# Substitutions in a minibinder against a Pseudomonas pilus assembly protein

The target is a pilus assembly protein from Pseudomonas.

Target sequence: MFFQLNALRRWALLAVWLSCAEAGASVVISSTRVVYPADQAEITLKLSNEGLNPSLVQAWVDDGSAQVDAQALHAPFSLVPSLFRLDPGKGQSLRLFHTGETMPQDRESLYWLNVLDVPPKGTGNTLQVSLRTRIKLFYRPMRLSGNVAEAHQMLRWRVLRDGAGGVLQVDNPSPYFVNLAKLEVHQGNQVLDIEPGHIAPFSNTRFAAPGLRTGGIVQVRYAFIDDYGAVHERPEAVHASGAG

Starting binder sequence: DPNTSIILIKLFMDSENGIPVEMPVRIDVLDSEDFKKKLKELKKIIEKVKKEYKIKKVTGAKLKIVRPKNVKKSEVKKIFEKFAKENGIKIEN

The two are predicted to dock like this:
Amino acid sequence: MFFQLNALRRWALLAVWLSCAEAGASVVISSTRVVYPADQAEITLKLSNEGLNPSLVQAWVDDGSAQVDAQALHAPFSLVPSLFRLDPGKGQSLRLFHTGETMPQDRESLYWLNVLDVPPKGTGNTLQVSLRTRIKLFYRPMRLSGNVAEAHQMLRWRVLRDGAGGVLQVDNPSPYFVNLAKLEVHQGNQVLDIEPGHIAPFSNTRFAAPGLRTGGIVQVRYAFIDDYGAVHERPEAVHASGAG
Amino acid sequence: DPNTSIILIKLFMDSENGIPVEMPVRIDVLDSEDFKKKLKELKKIIEKVKKEYKIKKVTGAKLKIVRPKNVKKSEVKKIFEKFAKENGIKIEN
């Protein structure tokens, strides 16, 4: 008697748990960024539907402007297929290839690969949600100087005064993008957490650093992201030069 | 449905891995109370997405009122501004 009642309650709890696991579609890209070596005719990317519902998937490359549809942007890449249904538990390979336009040969170029996951519309569904994932696509010419894995070491950090506040400037003299996952400024006992970004090749980037004083010793601690999406925290802080 | 208002919202998010994520949302509403109700549902979806995609922060939102049938634009904007403020979301134009 008690054993049978307990078994029924356990099955009921499992049924409720399985019903609550019925989330919206979740289309996943196999990598967090894409490197396109210039000598490759094409590369392959994999998508999978790890959700419980079929999805209509749209994929395209853009140059990062405010436009969101593939017709408005003229990126030098093609994706095949660019529109498809993806059932739960299924995968889809995308073929990505450069369309032959002239590219800078002295530096990386940055584009974005977009994957829009649109769940099927239901009759009477008045709240429709989709998810657009944007991952970086680096076009990498052959024979760039230096080493992409070590490009973060070429960064030069400076502290500048901007009115009543401080500014942290980073110079990237390398031909590679440096992608930051964490950026902290340390001055005495003060720690300022700065929203990170990427630092373009041959560029100067400024970060607002409210409360930073230009007359003292400033240390920068950062983490960078490699080609495979792994985060590396630099073990030692880097000295920022003062513009004083 | 020609008798509903159509409201578009786009949420901007950053994952812990530095991947930008956007969440386009379409809401068909009967009135302003229905909009409030659907924003509560949207909040639950946002929290689920934040866990599933390891979202560090929702950094911003855009609002576009495509068809103000049974609502006033000013009222929809006020309701959305309250929602954004309560959730620490900056509204962009």

Every structure and outcome here is computed, and none has been confirmed by experiment.

## 1. p.Lys10Phe/p.Glu22Asn

Binder Lys10, in strand 1, sits near the like-charged target Arg132. Binder Glu22, in strand 2, meets that arginine through a backbone hydrogen bond, packing and a salt bridge.

Predicted binding is essentially unchanged, so the starting design remains the current lead. Phe10 makes no stable contact, and Asn22 keeps only the backbone bond. Either the salt bridge matters little or relief of the repulsion offsets its loss.

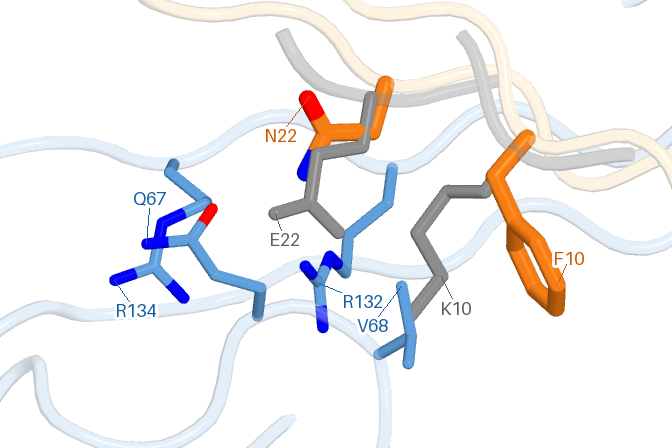
p.Lys10Phe/p.Glu22Asn near target Arg132 and Arg134, with old side chains gray, new ones orange and target residues blue. Dashes in these pictures mark polar contacts in a single prediction; some don't hold up in repeat predictions, and the text doesn't count them.

## 2. p.Arg26Trp/p.Ile27Asn

In binder strand 2, Arg26 packs against target Gln128 and pairs with its backbone, while Ile27 rests on target Leu127.

The mutant ranks far worse and is discarded. It cannot be placed reliably on the target, so its contacts are unknown. A bulky tryptophan, or an asparagine poorly suited to strands, might disturb the pairing.

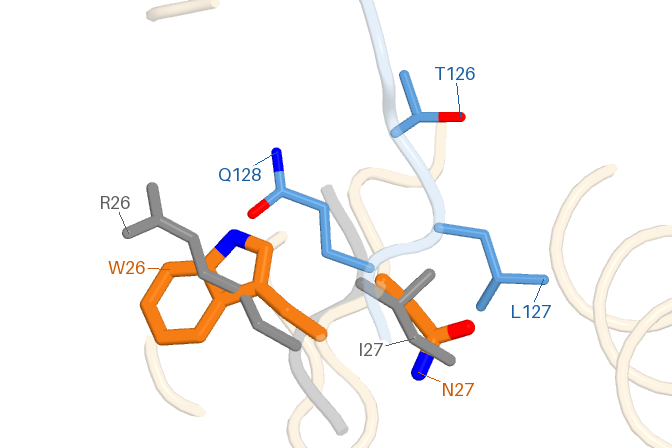
p.Arg26Trp/p.Ile27Asn with target Thr126, Leu127 and Gln128.

## 3. p.Glu16Lys/p.Glu52Arg

Binder Glu16 lies in a loop with no lasting target contact. Glu52, in binder helix 1, hydrogen-bonds to target Ser26.

Predicted binding is improved, and this mutant becomes the current lead. Lys16 remains unengaged, while Arg52 packs against target Ser26. Elsewhere, binder Pro20 and Pro24 gain packing on target Trp112 and Ser130, respectively. A positive charge may suit the neighborhood of target Glu50, although neither substitution is tested alone.

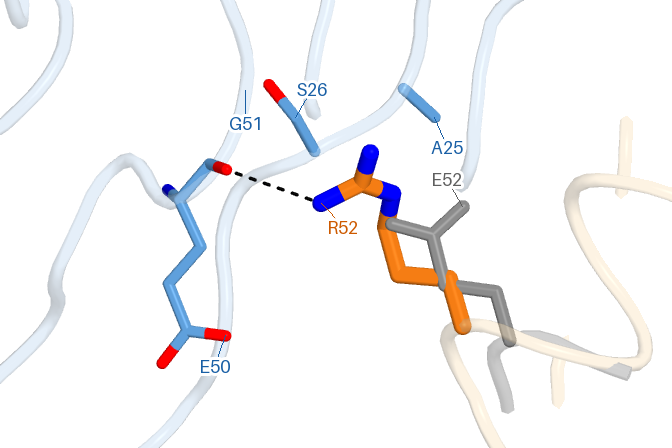
p.Glu52Arg with target Ala25, Ser26 and Glu50.

## 4. p.Asn17Ser/p.Tyr53Glu

The binder's loop residue Asn17 packs on target Thr32. Its helix residue Tyr53 hydrogen-bonds to the backbone of target Ser26 and Val27 and packs against both, as well as Val28 and Leu131.

The pair is predicted to be neutral and is not kept. Ser17 only grazes target Thr32, and Glu53 retains just the packing on target Leu131. The tyrosine's extensive contacts apparently overstate its importance.

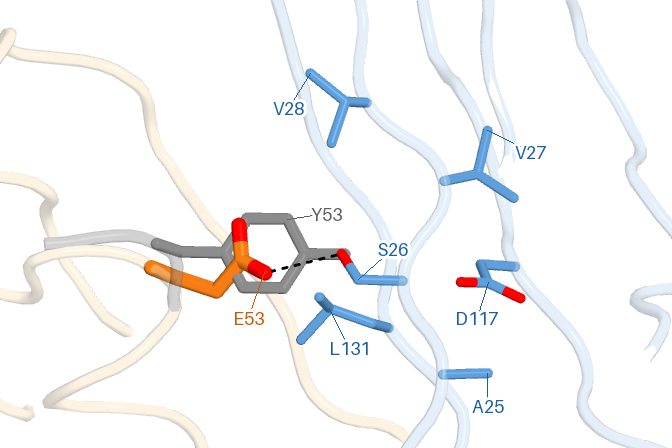
p.Tyr53Glu with target Ser26, Val27, Val28 and Leu131.

## 5. p.Val21Thr/p.Asp28Leu

Along binder strand 2, Val21 packs on target Leu131, and Asp28 both packs on target Thr126 and bonds to its backbone.

This mutant ranks worse, and the current lead stands. Both new residues keep those contacts, which therefore do not explain the decline. A hydroxyl beside the target's leucine, or a leucine in the binder's polar site, could be responsible.

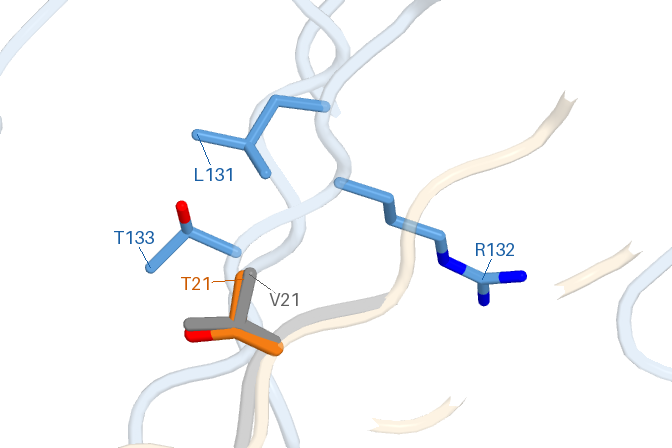
p.Val21Thr with target Leu131, Arg132 and Thr133.

## 6. p.Lys48Ile/p.Arg52His

In the binder's helix, Lys48 brushes target Cys20 and Ala23, and Arg52 packs on target Ser26.

Predicted binding is reduced, so both substitutions are dropped. Ile48 only skims target Cys20, His52 packs on target Val28 and Glu50 instead of Ser26, and binder Pro20 loses target Trp112. Histidine is shorter than arginine and mostly uncharged, which may suit this spot less well, though Ile48 could also contribute.

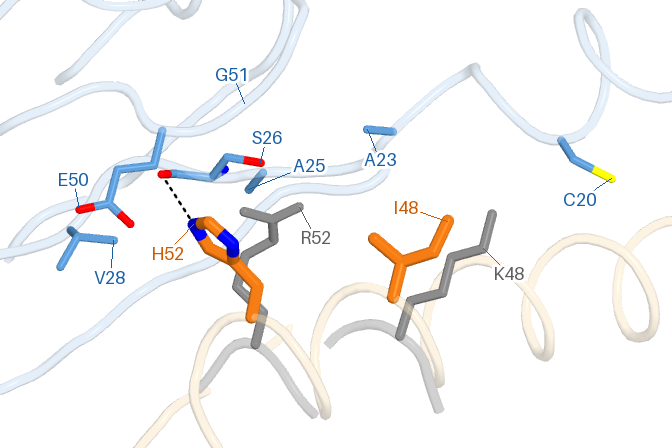
p.Lys48Ile/p.Arg52His with target Cys20, Ser26, Val28 and Glu50.

## 7. p.Ile19Val/p.Glu41Lys

Ile19, in binder strand 2, packs against target Thr32 and Ile135. Glu41, in the binder's helix, has only a glancing contact with target Leu127.

The combination is predicted to be beneficial and is carried forward as the current lead. Val19 and Lys41 touch the same target residues as their predecessors, leaving the gain unexplained. Valine does preserve the branched, nonpolar character that suits a neighboring isoleucine.

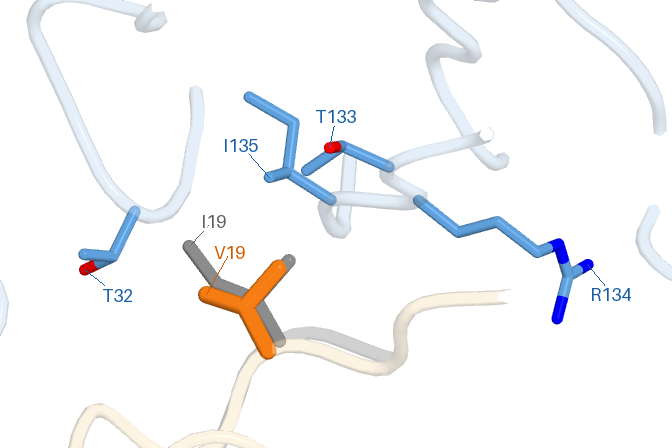
p.Ile19Val with target Thr32 and Ile135.

## 8. p.Glu22Gln/p.Val25Ala

Binder Glu22 has its backbone bond, packing and salt bridge with target Arg132. Further along the strand, binder Val25 packs on target Val129.

The mutant ranks worse and is set aside. Gln22 loses only the salt bridge, while Ala25 scarcely reaches target Gln128 and Val129. Because mutant 1 tolerates losing that bridge, the missing hydrophobic packing is the likelier cause.

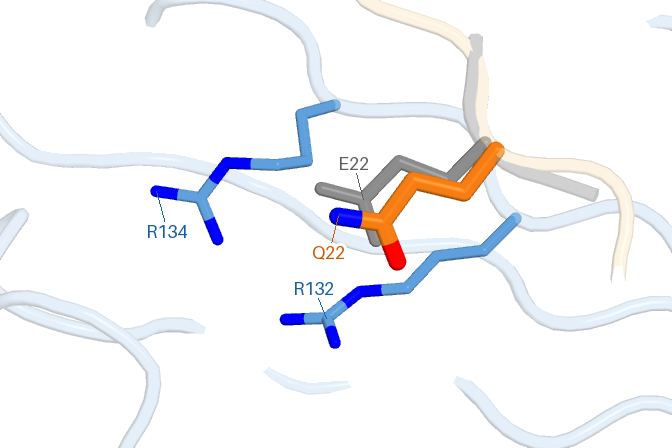
p.Glu22Gln with target Arg132 and Arg134.

## 9. p.Leu42Lys/p.Arg52Lys

Binder Leu42, in the helix, lightly touches target Leu127 and Val129. Binder Arg52 packs on target Ser26 and hydrogen-bonds to the backbone of target Ala25.

Predicted binding is sharply reduced, and the current lead is retained. No dependable arrangement of the complex emerges. Lys52 preserves the positive charge, so suspicion falls more on Lys42, which brings a charge toward nonpolar residues and might also unsettle the binder's fold.

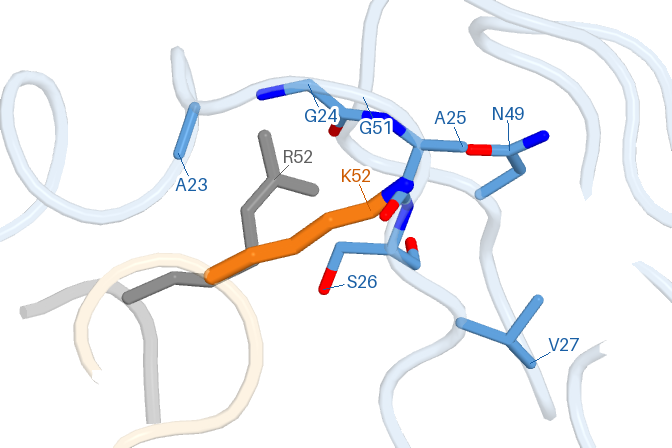
p.Arg52Lys, laid onto the earlier design's pose, with target Ala25, Ser26 and Val27.

## 10. p.Pro20Lys/p.Pro24Phe

Both prolines lie in binder strand 2. Pro20 packs on target Trp112 and Arg134 and bonds to the backbone of Arg134. Pro24 packs on target Ser130 and bonds to its backbone.

This mutant ranks better and takes over as the current lead. Lys20 keeps only the backbone bond, while Phe24 keeps its own and packs across target Leu116, Ser130 and Arg132. In the binder's helix, Val49 gains target Leu131 and Arg52 gains target Val28, although binder Val21 loses its packing on Leu131. Proline lacks a backbone NH and fits strands poorly, so its removal may matter as much as the new ring.

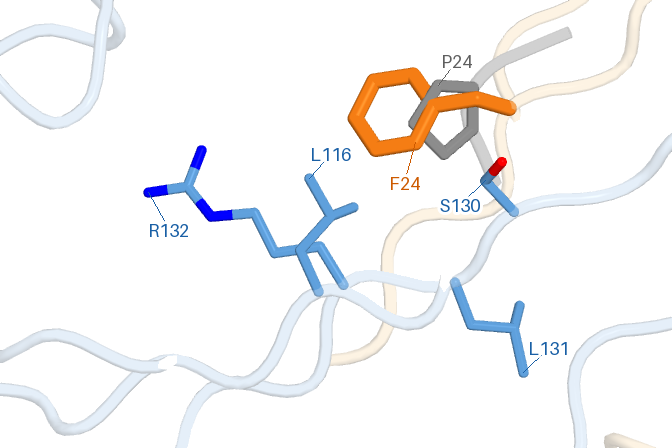
p.Pro24Phe with target Leu116, Ser130 and Arg132.

## 11. p.Ile27Thr/p.Tyr53Ile

Binder Ile27 packs on target Leu127. Binder Tyr53 packs on target Val28 and Leu131 and hydrogen-bonds to the backbone of target Val27.

Predicted binding is about the same, and neither substitution is adopted. Thr27 still meets target Leu127, while Ile53 makes only slight contact with target Leu131. The tyrosine again seems dispensable. Threonine branches at its beta carbon like isoleucine, perhaps supporting the strand in a way asparagine cannot.

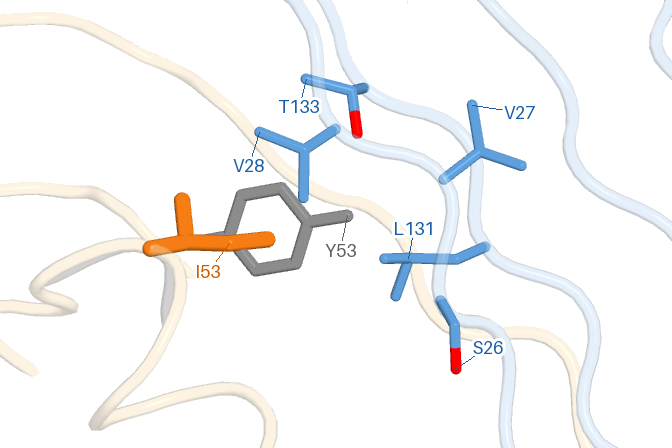
p.Tyr53Ile with target Val27, Val28 and Leu131.

## 12. p.Lys20Glu/p.Phe24Thr

Binder Lys20 pairs with the backbone of target Arg134. Binder Phe24 pairs with target Ser130 and covers Leu116, Ser130 and Arg132.

The substitutions are predicted to be neutral together and are not retained. Both backbone bonds persist. Glu20 adds a salt bridge to target Arg134, but Thr24 loses the packing, and binder Glu22 loses its side-chain contacts with target Arg132. These effects may cancel, or simply being free of proline may be what counts.

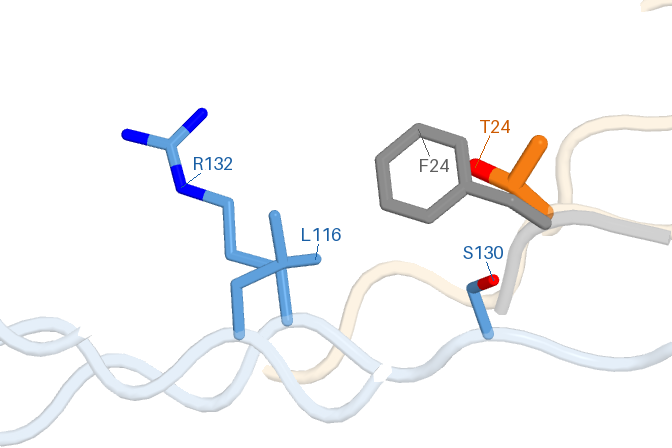
p.Phe24Thr with target Leu116, Ser130 and Arg132.

## 13. p.Phe24Ile/p.Ile27Val

The ring of binder Phe24 lies over target Leu116, Ser130 and Arg132, and binder Ile27 rests on target Leu127.

The mutant ranks level with the current lead, which stays. Ile24 keeps only the backbone bond to target Ser130, and Val27 still packs on target Leu127. Both residues favor strands, which may be enough here.

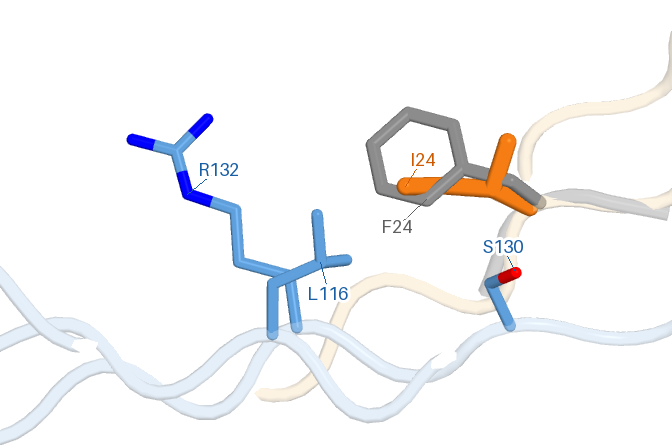
p.Phe24Ile with target Leu116, Ser130 and Arg132.

## 14. p.Val21Leu/p.Phe24Ile

Binder Val21 now only grazes target Leu131, Arg132 and Thr133, while binder Phe24 packs on the target patch around Ser130.

Predicted binding is effectively unchanged, so the pair is left behind. Leu21 restores packing on target Leu131, binder Ile45 gains target Ala23, and Ile24 again holds only its backbone bond. There appears to be room for a larger nonpolar residue at binder position 21, without evident benefit.

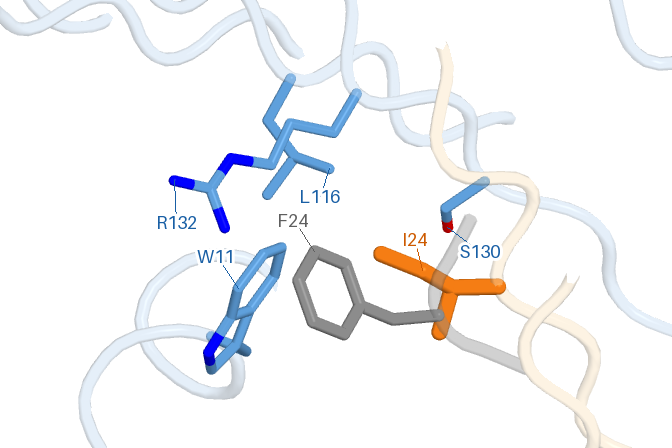
p.Phe24Ile with target Trp11, Leu116, Ser130 and Arg132.

## 15. p.Phe12Ser/p.Glu22Trp

Phe12, in binder strand 1, has no persistent target contact. Binder Glu22 engages target Arg132 through backbone, packing and charge.

The predicted effect is neutral, and the current lead is kept. Ser12 remains unengaged. Trp22 keeps the backbone bond and packs on target Arg132 and Arg134, while binder Phe24 loses its packing on target Leu116 and Arg132. Aromatic rings pair well with arginine, but here one ring may merely displace another.

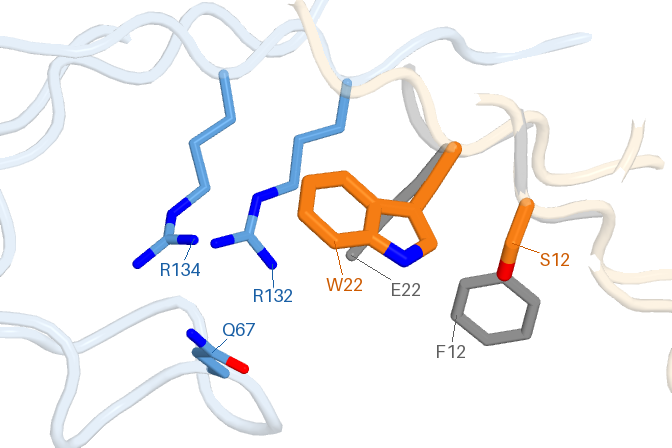
p.Phe12Ser/p.Glu22Trp with target Gln67, Arg132 and Arg134.

## 16. p.Phe24Ile/p.Lys38Met

Binder Phe24 covers target Leu116, Ser130 and Arg132. Lys38, in the binder's helix, just reaches target Thr126 and Leu127.

This mutant ranks neither better nor worse and is not taken forward. Met38 packs on target Thr126, and Ile24 keeps the backbone bond alone. The added contact at the edge of the interface seems to count for little.

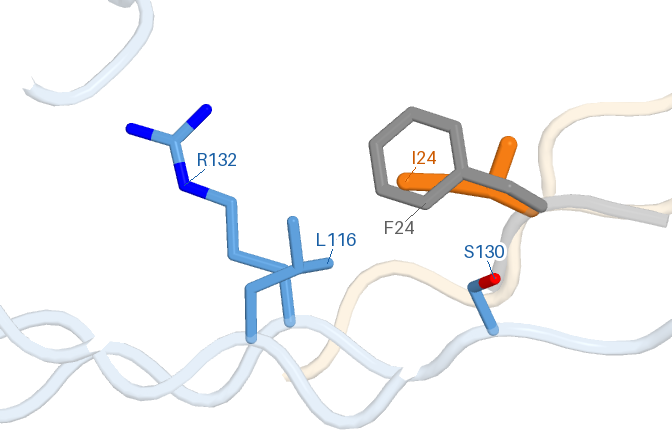
p.Phe24Ile with target Leu116, Ser130 and Arg132.

## 17. p.Phe24Leu/p.Lys41Ala

Binder Phe24 packs around target Ser130, and binder Lys41 brushes target Leu127.

Predicted binding is again about unchanged, leaving the current lead in place. Leu24 bonds to and packs on target Ser130, and Ala41 touches target Leu127 just as lightly. This suggests that the gain in mutant 7 does not require a positive charge at binder position 41.

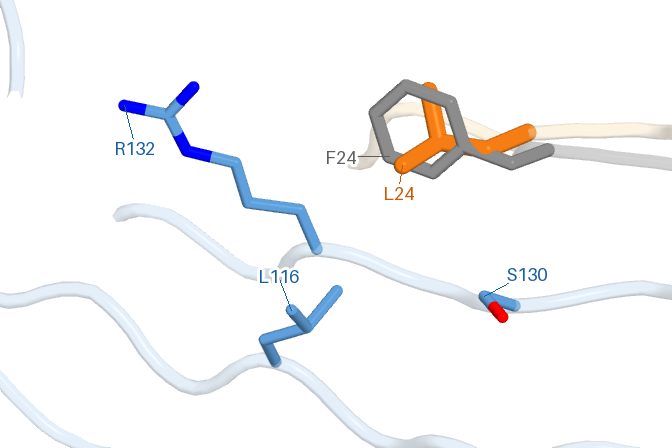
p.Phe24Leu with target Leu116, Ser130 and Arg132.

## 18. p.Asp1Tyr/p.Leu30Ser

Binder Asp1 and Leu30 both lie in loops, without consistent target contacts.

The pair is predicted to be neutral and is not adopted. Tyr1 packs on target Gly124, Ser30 stays unengaged, and binder Tyr53 shifts from target Val28 and Leu131 to Thr133. A contact made by a presumably mobile chain end probably adds little.

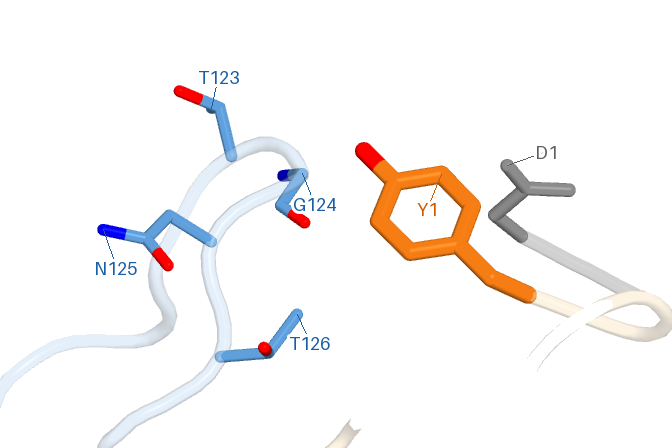
p.Asp1Tyr with target Thr123, Gly124, Asn125 and Thr126.

## The final design and the target's preferences

Mutant 10 is the best design overall and ranks far better than the start, with a confidently predicted interface. It carries p.Glu16Lys/p.Ile19Val/p.Pro20Lys/p.Pro24Phe/p.Glu41Lys/p.Glu52Arg.

Final binder sequence: DPNTSIILIKLFMDSKNGVKVEMFVRIDVLDSEDFKKKLKKLKKIIEKVKKRYKIKKVTGAKLKIVRPKNVKKSEVKKIFEKFAKENGIKIEN

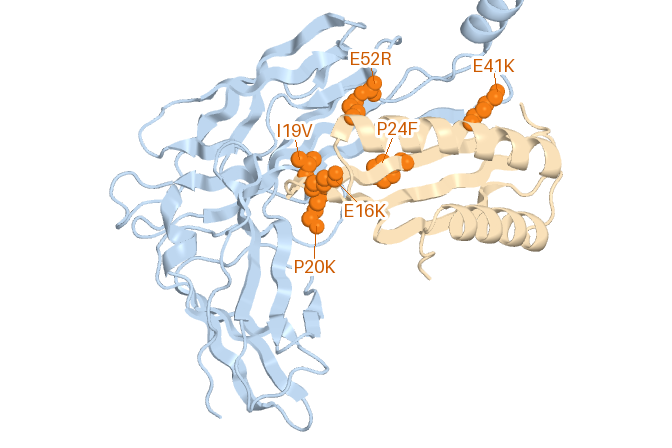
The whole final complex, with the target pale blue, the binder pale orange and side chains that differ from the start as orange spheres.

The predictions favor a binder that lays a strand alongside target residues 126 to 134. Binder positions 20, 22, 24, 26 and 28 pair through the backbone with target Arg134, Arg132, Ser130, Gln128 and Thr126, respectively. Side chains at 20, 22 and 24 can vary considerably, and neither a salt bridge nor an aromatic ring appears essential there.

The intervening positions suit nonpolar side chains: binder Val19 against target Ile135, Met23 against Val129 and Leu131, Val25 against Val129, and a beta-branched residue at 27 against Leu127. Binder Ile45 and Val49 cover the same hydrophobic stretch from the helix, though they and Met23 are never varied. Arginine is the favored residue at binder position 52, where it packs on target Ser26 and Val28 and forms a salt bridge with Glu50, while position 53 is permissive.

The predictions argue against keeping prolines in the pairing strand, shrinking binder Val25 or placing a charge at binder position 42. They also disfavor the binder combinations Trp26 with Asn27, Thr21 with Leu28, and Ile48 with His52. Because the substitutions come in pairs, each single-position preference remains an inference.